Antibody design against a phosphopantetheine binding protein

The target is a phosphopantetheine binding protein from Pseudomonadota.

Target sequence: MNTTTVNQARDIVKKSIIDVLEIEEINNNDDFFNVGGCSLTALDVIEKINEQTGKKIPLREFLSDPTPDALAEILCDMKQ

Starting antibody Fv, numbered sequentially along each of VH and VL: VH: QVQLQESGAEVMKPGASVKISCKATGYTYAVKNIEWVKQRPGHGLEWIGEIFPSLGIIYYNEKFKGKATFTADTSSNTAYMQLSSLTSEDSAVYYCARFGRSGSYWGQGTTLTVSS VL: DIELTQSPATLSVTPGDSVSLSCRASQSVDQFLHWYQQKSHESPRLLIKYASTLESGIPSRFSGSGSGTDFTLSINSVETEDFGMYFCQQTNSIPITFGGGTKLEIK

Folding the sequences together gives this model.
């Protein structure tokens, strides 16, 4: 999978967060740390997204703007 | 809209310590991360490190470990950098900043002069 | 640490000229490269974020391109207010690093 749409990227981000945190859902503008995330689970999400997209979001970028919307935009901007 | 306001210029003696503040205004809640940057003539811009106050995370550039200490007061939206054991090499302009997805914001700079 | 090498160190131009400034990273920073302008006695001003995204309020004569290790800031038809220092910055890896700068000066 090498999707380029922001909607597809957002779906990958949301599913990755849901799977790692074992939660039911996350809204597009929910802050990862407000829904039960921590630094260690952030690394797990980054790796899970990397497995699906071949794109490894830098941890610092994740920590600065940790919402599905922001992370999807980052993924769309990144090169494979 | 978002503004970062630093404390005023400082003149210090070698061996002293100084604490520079960075107050964020225009936010309705605490700033997520604050960066500190040093600028000396002829040396460009050097990132000192960053603090994520609500996460309790601090990253220091290895070059500045032991020199700089970051703290923050989330209730007042104010970050602090303390510089210890001052030498003439610490004379510089110090910026606080926020580097984020929506852009970057910079304080006005704090000039520190360390003179014997 | 990721080193950012800017070239040239100085560009001397006449208003109306078009210029390109180079920033080369010692290893890939993907799209996490940003461009700043700094005038004497002022804080840095963000021009381009994430290699090619123009910051709100920045004139469209500024543009950025590149990815990975080679990046370019272009100024189409330089204006008198554009003279000053230009820095690239990477946020891909800690420590965050800046290039040494390019001085854009009047010829």
């Amino acid at each position: 999978m090498n999707t380029t749409t922001v909607n597809q990227a957002r779906d990958i981000v949301k599913k990755s967060i849901i799977d790692v945190l074992e939660i039911e859902e996350i809204n597009n503008n929910d802050d990862f740390f407000n829904v039960g995330g921590c630094s260690l689970t952030a690394l797990d999400v980054i790796e899970k997204i990397n497995e699906q997209t071949g794109k490894k979001i830098p941890l610092r970028e994740f920590l600065s703007d940790p919402t599905p919307d922001a992370l999807a935009e980052i993924l769309c901007d990144m090169k494979q | 809209q978002v503004q970062l306001q630093e404390s005023g210029a400082e003149v210090m003696k070698p061996g002293a310590s100084v604490k520079i503040s960075c107050k964020a205004t225009g936010y309705t809640y605490a700033v997520k991360n604050i960066e500190w940057v040093k600028q000396r003539p002829g040396h460009g811009l050097e990132w000192i490190g960053e603090i994520f106050p609500s996460l309790g995370i601090i990253y220091y550039n290895e070059k500045f470990k032991g020199k700089a200490t970051f703290t923050a007061d989330t209730s007042s939206n104010t970050a602090y950098m303390q510089l210890s054991s001052l030498t003439s090499e610490d004379s510089a302009v110090y910026y606080c900043a926020r580097f984020g997805r929506s852009g970057s914001y910079w304080g006005q700079g704090t000039t520190l002069t360390v003179s014997s | 640490d990721i080193e950012l090498t800017q070239s040239p160190a100085t560009l001397s131009v006449t208003p109306g000229d078009s210029v390109s400034l180079s920033c080369r990273a010692s290893q890939s920073v993907d799209q996490f490269l940003h461009w700043y302008q700094q005038k004497s006695h002022e804080s840095p001003r963000l021009l381009i974020k994430y290699a090619s995204t123009l910051e709100s309020g920045i004139p469209s004569r500024f543009s950025g391109s590149g990815s990975g290790t080679d990046f370019t800031l272009s100024i189409n038809s330089v204006e008198t207010e554009d003279f000053g220092m230009y820095f690239c910055q990477q946020t891909n890896s800690i420590p965050i690093t800046f290039g040494g700068g390019t001085k854009l000066e009047i010829k």

All structures and binding effects here are predicted by computation, not measured in a laboratory.

Round 1. Problem: Could swapping Y to H at VL position 50 boost binding to the target? Solution: No, binding likely stays level. In CDR-L2, Y50 hydrogen-bonds to target E61, while the shorter histidine holds no steady contact. New packing of VH I57 on target L63 and VL D30 on target K79 may make up the loss. The starting design remains the baseline.

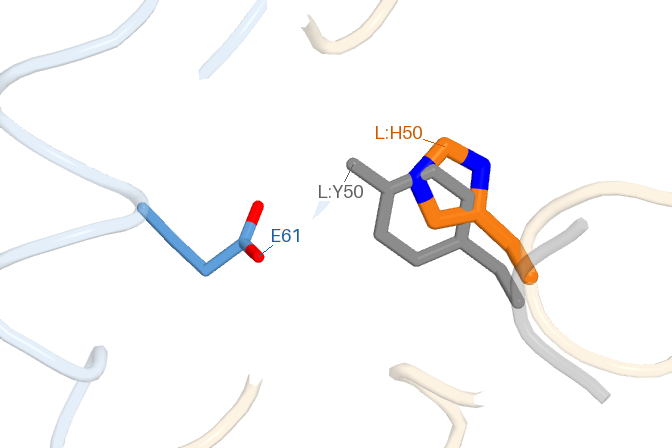
Y to H at VL position 50 beside target E61, with the old side chain gray, the new one orange and target residues blue, as in all close-ups. In every panel, a dashed line is a polar contact in that particular model; the discussion ignores those that don't recur across predictions.

Round 2. Problem: Do E to D at VH position 35 and F to W at VL position 32 give the target a stronger partner than the baseline? Solution: No, a predicted equivalent, so neither is kept. Shortening the CDR-H1 acid costs its salt bridge to target R60. In CDR-L1, tryptophan covers the same target patch as phenylalanine: P58, E61, I74 and M78. VH also gains packing on target L63 and S64, so gains and losses may cancel.

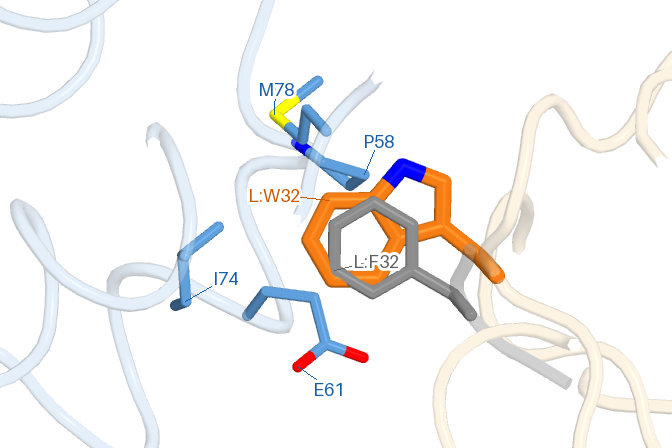
F to W at VL position 32, with target P58, E61, I74 and M78.

Round 3. Problem: Is T to S at VL position 91 enhancing, neutral or detrimental for affinity? Solution: Enhancing, by prediction. Both CDR-L3 residues hydrogen-bond to target E61, but serine lacks threonine's methyl group. The smaller residue may let the antibody settle closer, since VH K32 now packs on target S64 and P66, and VH F52 on S64. This design becomes the baseline.

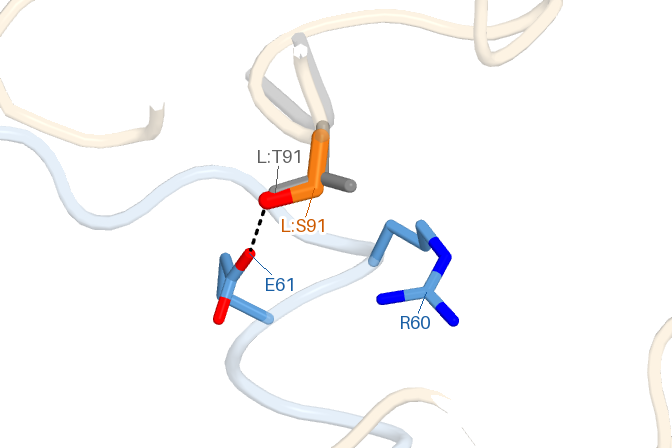
T to S at VL position 91, with target R60 and E61.

Round 4. Problem: Could F to V at VL position 32 strengthen binding? Solution: No, it likely reduces binding sharply. The phenylalanine ring lies across target P58, E61, I74 and M78, and with valine the complex cannot be modelled reliably. Valine is hydrophobic too, but probably too short to span this largely nonpolar patch. F32 stays.

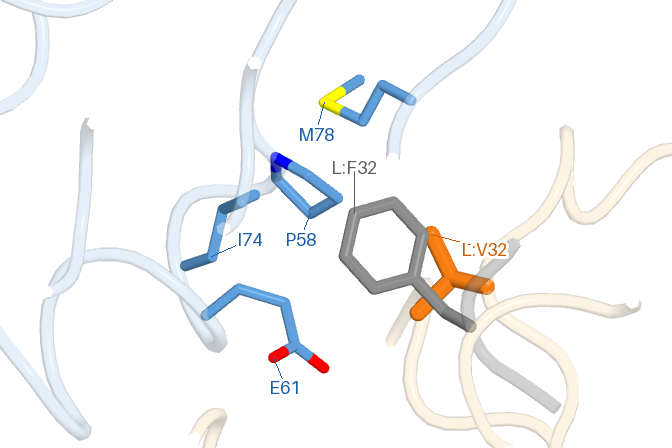
F to V at VL position 32, with target P58, E61, I74 and M78.

Round 5. Problem: Would S to R at VL position 91 give the target a stronger partner? Solution: No, a far weaker one is predicted. Arginine turns the hydrogen bond with target E61 into a salt bridge, but brings positive charge close to target R60. Although VH R101 gains packing on target A70, VH K32 leaves target S64 and P66, and VH R98 loses its salt bridge to target D65. Repulsion and bulk plausibly outweigh the new ion pair. The baseline keeps S91.

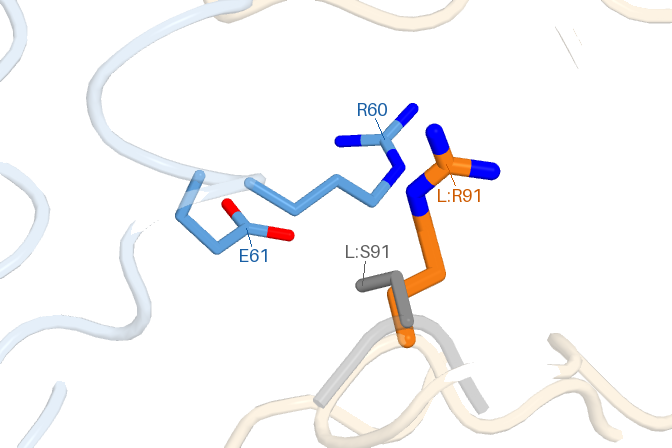
S to R at VL position 91, with target R60 and E61.

Round 6. Problem: How does E to P at VH position 50 affect affinity: enhancing, neutral or detrimental? Solution: Detrimental in the model. This CDR-H2 glutamate packs against target R60 and forms a salt bridge with it, whereas proline makes no lasting contact. VH packing on target S64 and P66 also goes. The missing charge is a likely cause, and proline may strain the backbone as well. The swap is dropped.

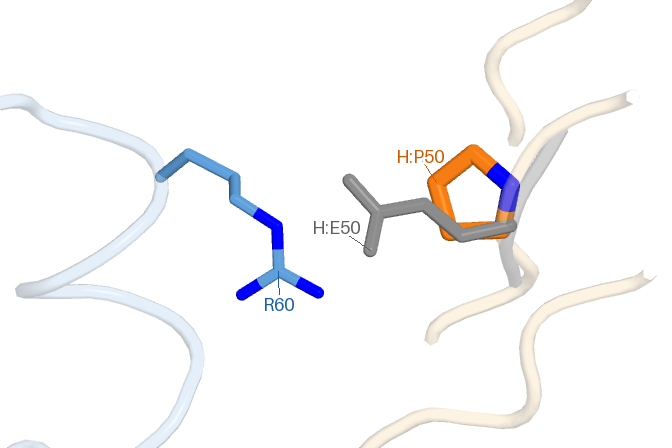
E to P at VH position 50, with target R60.

Round 7. Problem: Could F to L at VH position 99 improve binding? Solution: No, it likely weakens binding greatly. In CDR-H3, F99 hydrogen-bonds to target R60 through a backbone contact, and leucine has no stable contact. VL Q31 gains a hydrogen bond to the backbone of target K79, but VH loses the R98 salt bridge to target D65 and K32 packing on target S64 and P66. The ring may serve to hold the loop in shape. F99 is retained.

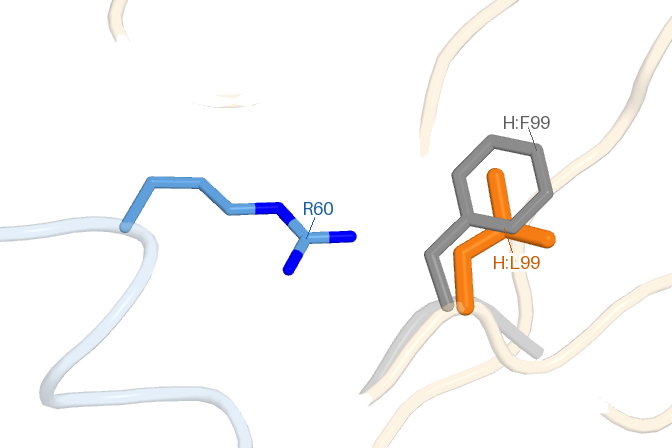
F to L at VH position 99, with target R60.

Round 8. Problem: Do E to F at VH position 50 and D to T at VL position 30 make a stronger partner for the target? Solution: No, a much weaker one, as computed. Phenylalanine packs on target R60 and L63 but cannot replace glutamate's salt bridge. In CDR-L1, D30 packs on target M78 and hydrogen-bonds to the backbone of K79, which threonine only grazes. VH K32 also loses its salt bridge to target D31. Either swap could be responsible, and both are discarded.

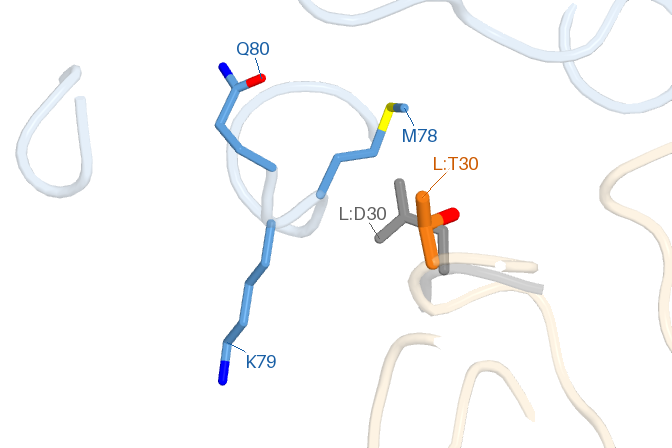
D to T at VL position 30, with target M78, K79 and Q80.

Round 9. Problem: Taken together, are F to Y at VL position 32 and Y to W at VL position 50 enhancing, neutral or detrimental? Solution: Strongly detrimental, by prediction. In the baseline both rings touch target E61, with F32 also covering P58, I74 and M78. The new design yields no trustworthy bound structure. Two enlarged neighbours may crowd each other, or the added hydroxyl may suit the nonpolar patch poorly, but the effects cannot be separated. The baseline stands.

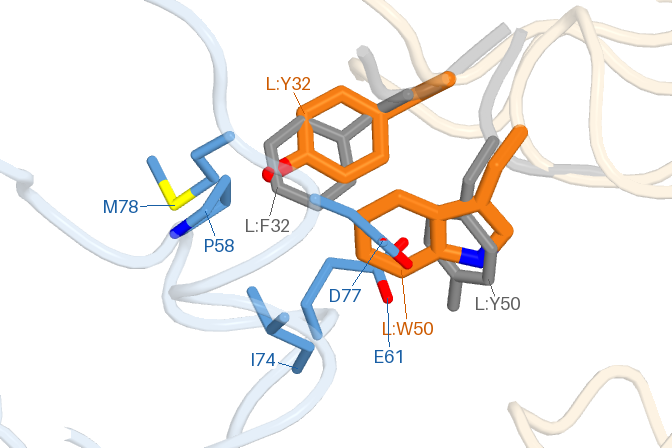
F to Y at VL position 32 and Y to W at VL position 50, with target P58, E61, I74, D77 and M78.

Round 10. Problem: Could T to S at VL position 53, with S to N at VL position 91, boost binding? Solution: No, the pair likely reduces it. Position 53 in CDR-L2 makes no steady target contact with either residue, and asparagine at 91 preserves the hydrogen bond to target E61. The contacts do not explain the decline, though the larger amide might fit less well. Neither swap is kept.

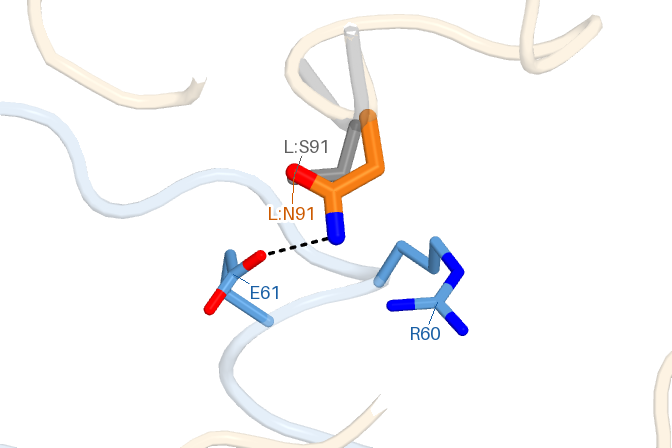
S to N at VL position 91, with target R60 and E61.

Round 11. Problem: Does the target get a stronger partner from F to V at VH position 99 and S to R at VH position 102? Solution: No, a weaker one is expected. Valine gives up the backbone hydrogen bond to target R60 and only brushes it. Arginine forms a salt bridge to target D65 where serine had no steady contact, but VH R98 loses its own, so one bridge merely replaces another. Packing on target S64 also fades. A shifted CDR-H3 could explain this, through either swap. Both are set aside.

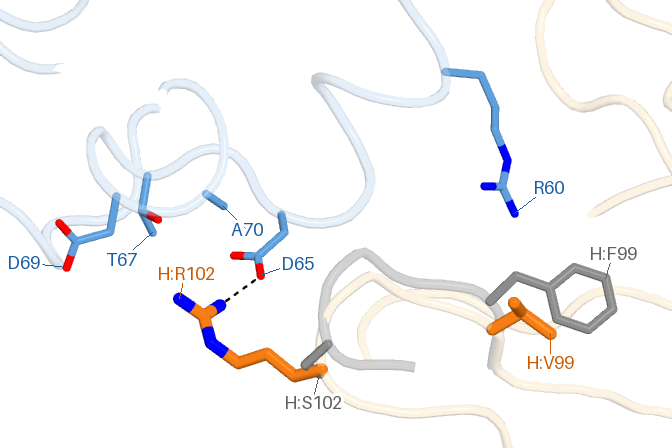
S to R at VH position 102 and F to V at VH position 99, with target R60, D65, T67, D69 and A70.

Round 12. Problem: Should G to N at VH position 100 be classed as enhancing, neutral or detrimental? Solution: Detrimental to predicted affinity. Both residues only skim target S64 and D65, but the neighbours suffer: VH R98 loses its salt bridge to target D65, and VH F99 its backbone hydrogen bond to target R60. Glycine probably allows a CDR-H3 shape that a side chain disturbs. G100 remains.

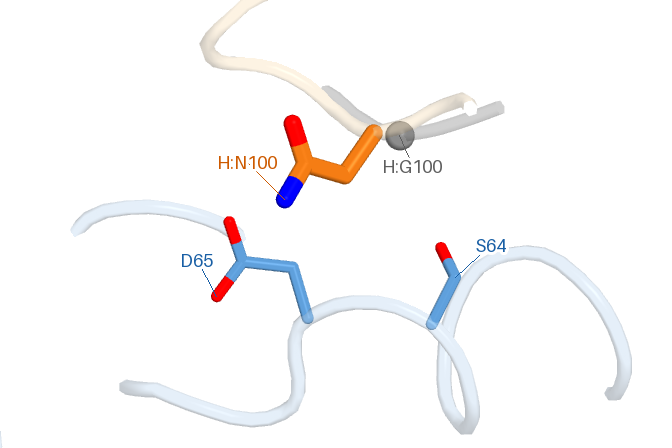
G to N at VH position 100, with target S64 and D65.

Round 13. Problem: Could S to A at VL position 91 tighten binding? Solution: No, it likely loosens it. Without the hydroxyl, the hydrogen bond to target E61 disappears and alanine scarcely reaches R60 or E61. VL D30 also stops packing on target M78. Small size alone seems insufficient here, and serine stays.

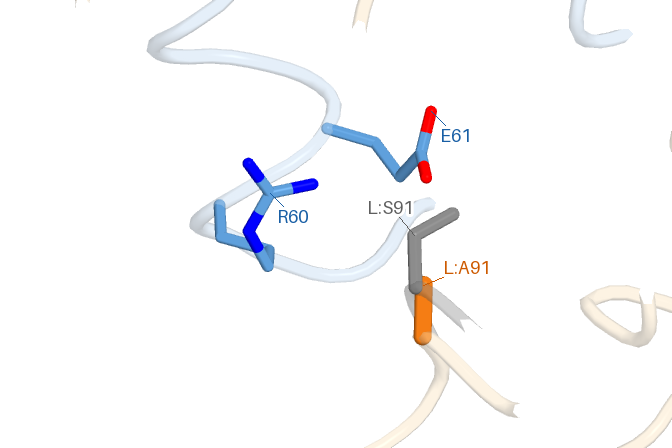
S to A at VL position 91, with target R60 and E61.

Round 14. Problem: Would R to H at VH position 101 and S to N at VL position 91 offer the target a stronger partner? Solution: No, a far weaker one in the model. In CDR-H3, R101 forms salt bridges with target E73 and D77 and a backbone hydrogen bond with D65. Histidine loses all of these, packing on D65, A70 and I74 instead. VL N91 still bonds to target E61, but it also appears in the weaker design of round 10, so histidine cannot take all the blame. The baseline is unchanged.

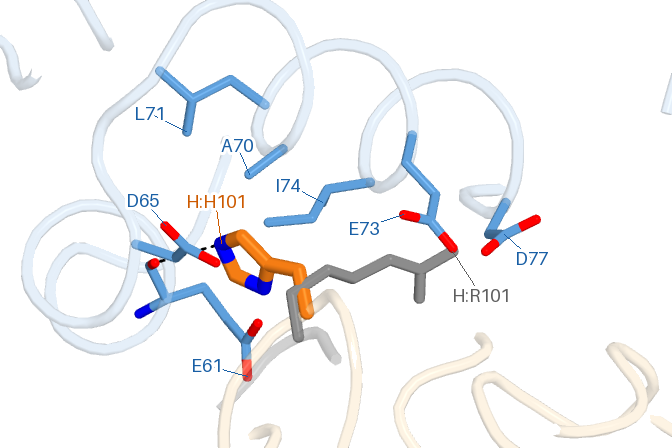
R to H at VH position 101, with target E61, D65, A70, L71, E73, I74 and D77.

Round 15. Problem: Is the effect of F to S at VL position 32 enhancing, neutral or detrimental? Solution: Severely detrimental, as computed. The ring's packing on target P58, E61, I74 and M78 gives way to a complex too uncertain to interpret. A small polar residue would leave that patch uncovered, which fits the result with valine. F32 is kept.

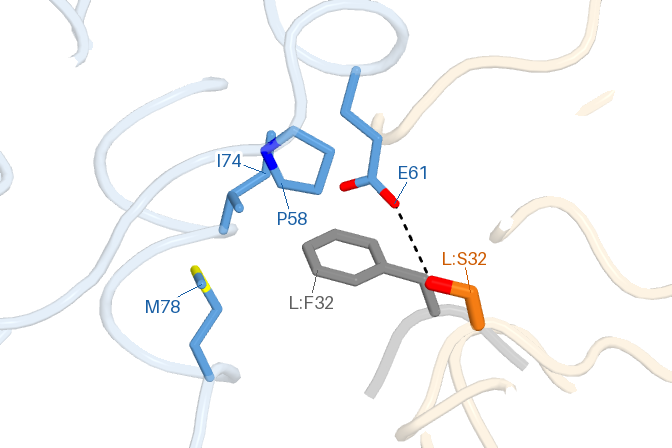
F to S at VL position 32, with target P58, E61, I74 and M78.

Round 16. Problem: Could R to Y at VH position 101, with N to Y at VL position 92, boost binding? Solution: Yes, it likely does. VH Y101 gives up the salt bridges to target E73 and D77, but keeps the backbone hydrogen bond to D65 and packs on D65, E73 and I74. In CDR-L3, Y92 packs on target P58, which asparagine hardly reached. Added aromatic packing seems to outweigh the lost bridges and the loss of the VH F99 bond to target R60, though neither swap can be credited alone. Both enter the baseline.

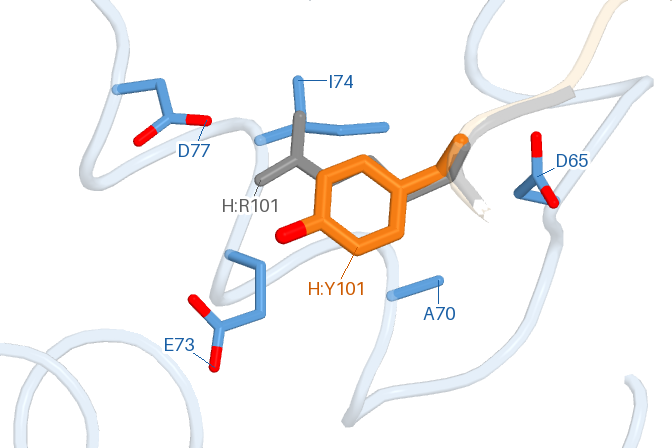
R to Y at VH position 101, with target D65, A70, E73, I74 and D77.

Round 17. Problem: Does D to N at VL position 30 give the target a stronger partner than the baseline? Solution: Yes, a stronger one is predicted. Asparagine keeps the hydrogen bond to the backbone of target K79 and packs on K79 instead of M78. VL framework residue S67 now packs on K79 too. A backbone bond needs no charge, so a neutral amide of similar shape may make it at a lower cost in shedding water. The swap joins the baseline.

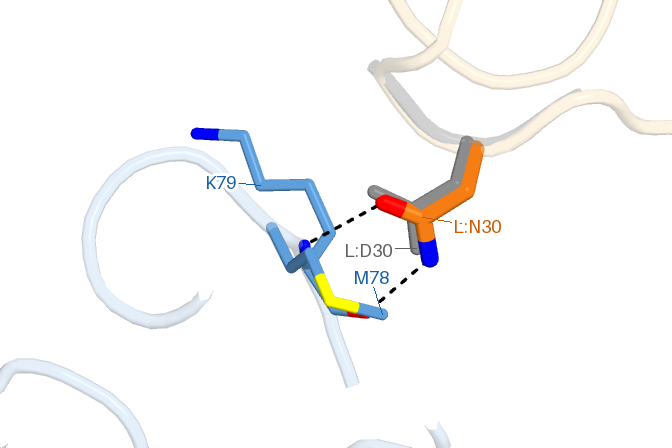
D to N at VL position 30, with target M78 and K79.

The best design is that of round 17, predicted to bind far better than the start. It carries R to Y at VH position 101, and in VL, D to N at position 30, T to S at position 91 and N to Y at position 92.

Final sequence: VH: QVQLQESGAEVMKPGASVKISCKATGYTYAVKNIEWVKQRPGHGLEWIGEIFPSLGIIYYNEKFKGKATFTADTSSNTAYMQLSSLTSEDSAVYYCARFGYSGSYWGQGTTLTVSS VL: DIELTQSPATLSVTPGDSVSLSCRASQSVNQFLHWYQQKSHESPRLLIKYASTLESGIPSRFSGSGSGTDFTLSINSVETEDFGMYFCQQSYSIPITFGGGTKLEIK

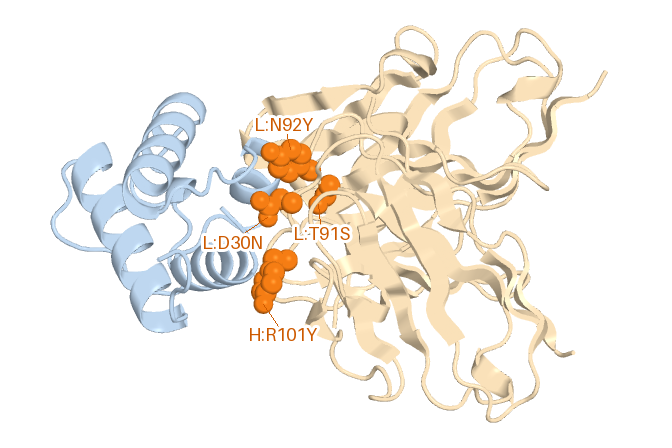
The whole final complex, with the target pale blue, the antibody pale orange and side chains that differ from the start as orange spheres.

The predictions favor aromatic cover for the target's patch of P58, I74 and M78. VL F32 is central, with tryptophan tolerated in one paired swap, and tyrosines at VH 101 and VL 92 are favored together at its edges. Target R60 is best met by glutamates at VH 35 and 50, and neighbouring E61 by a small hydroxyl at VL 91, with VL Y50 a more replaceable partner. VH K32 and R98 pair with target D31 and D65, VH F52 and L55 cover target L63, and a neutral amide at VL 30 suits target K79.

The predictions argue against small residues at VL 32, losing the acid at VH 50, replacing VH F99 or G100, and putting bulk or positive charge at VL 91. They favor close packing and well-placed hydrogen bonds over simply adding salt bridges.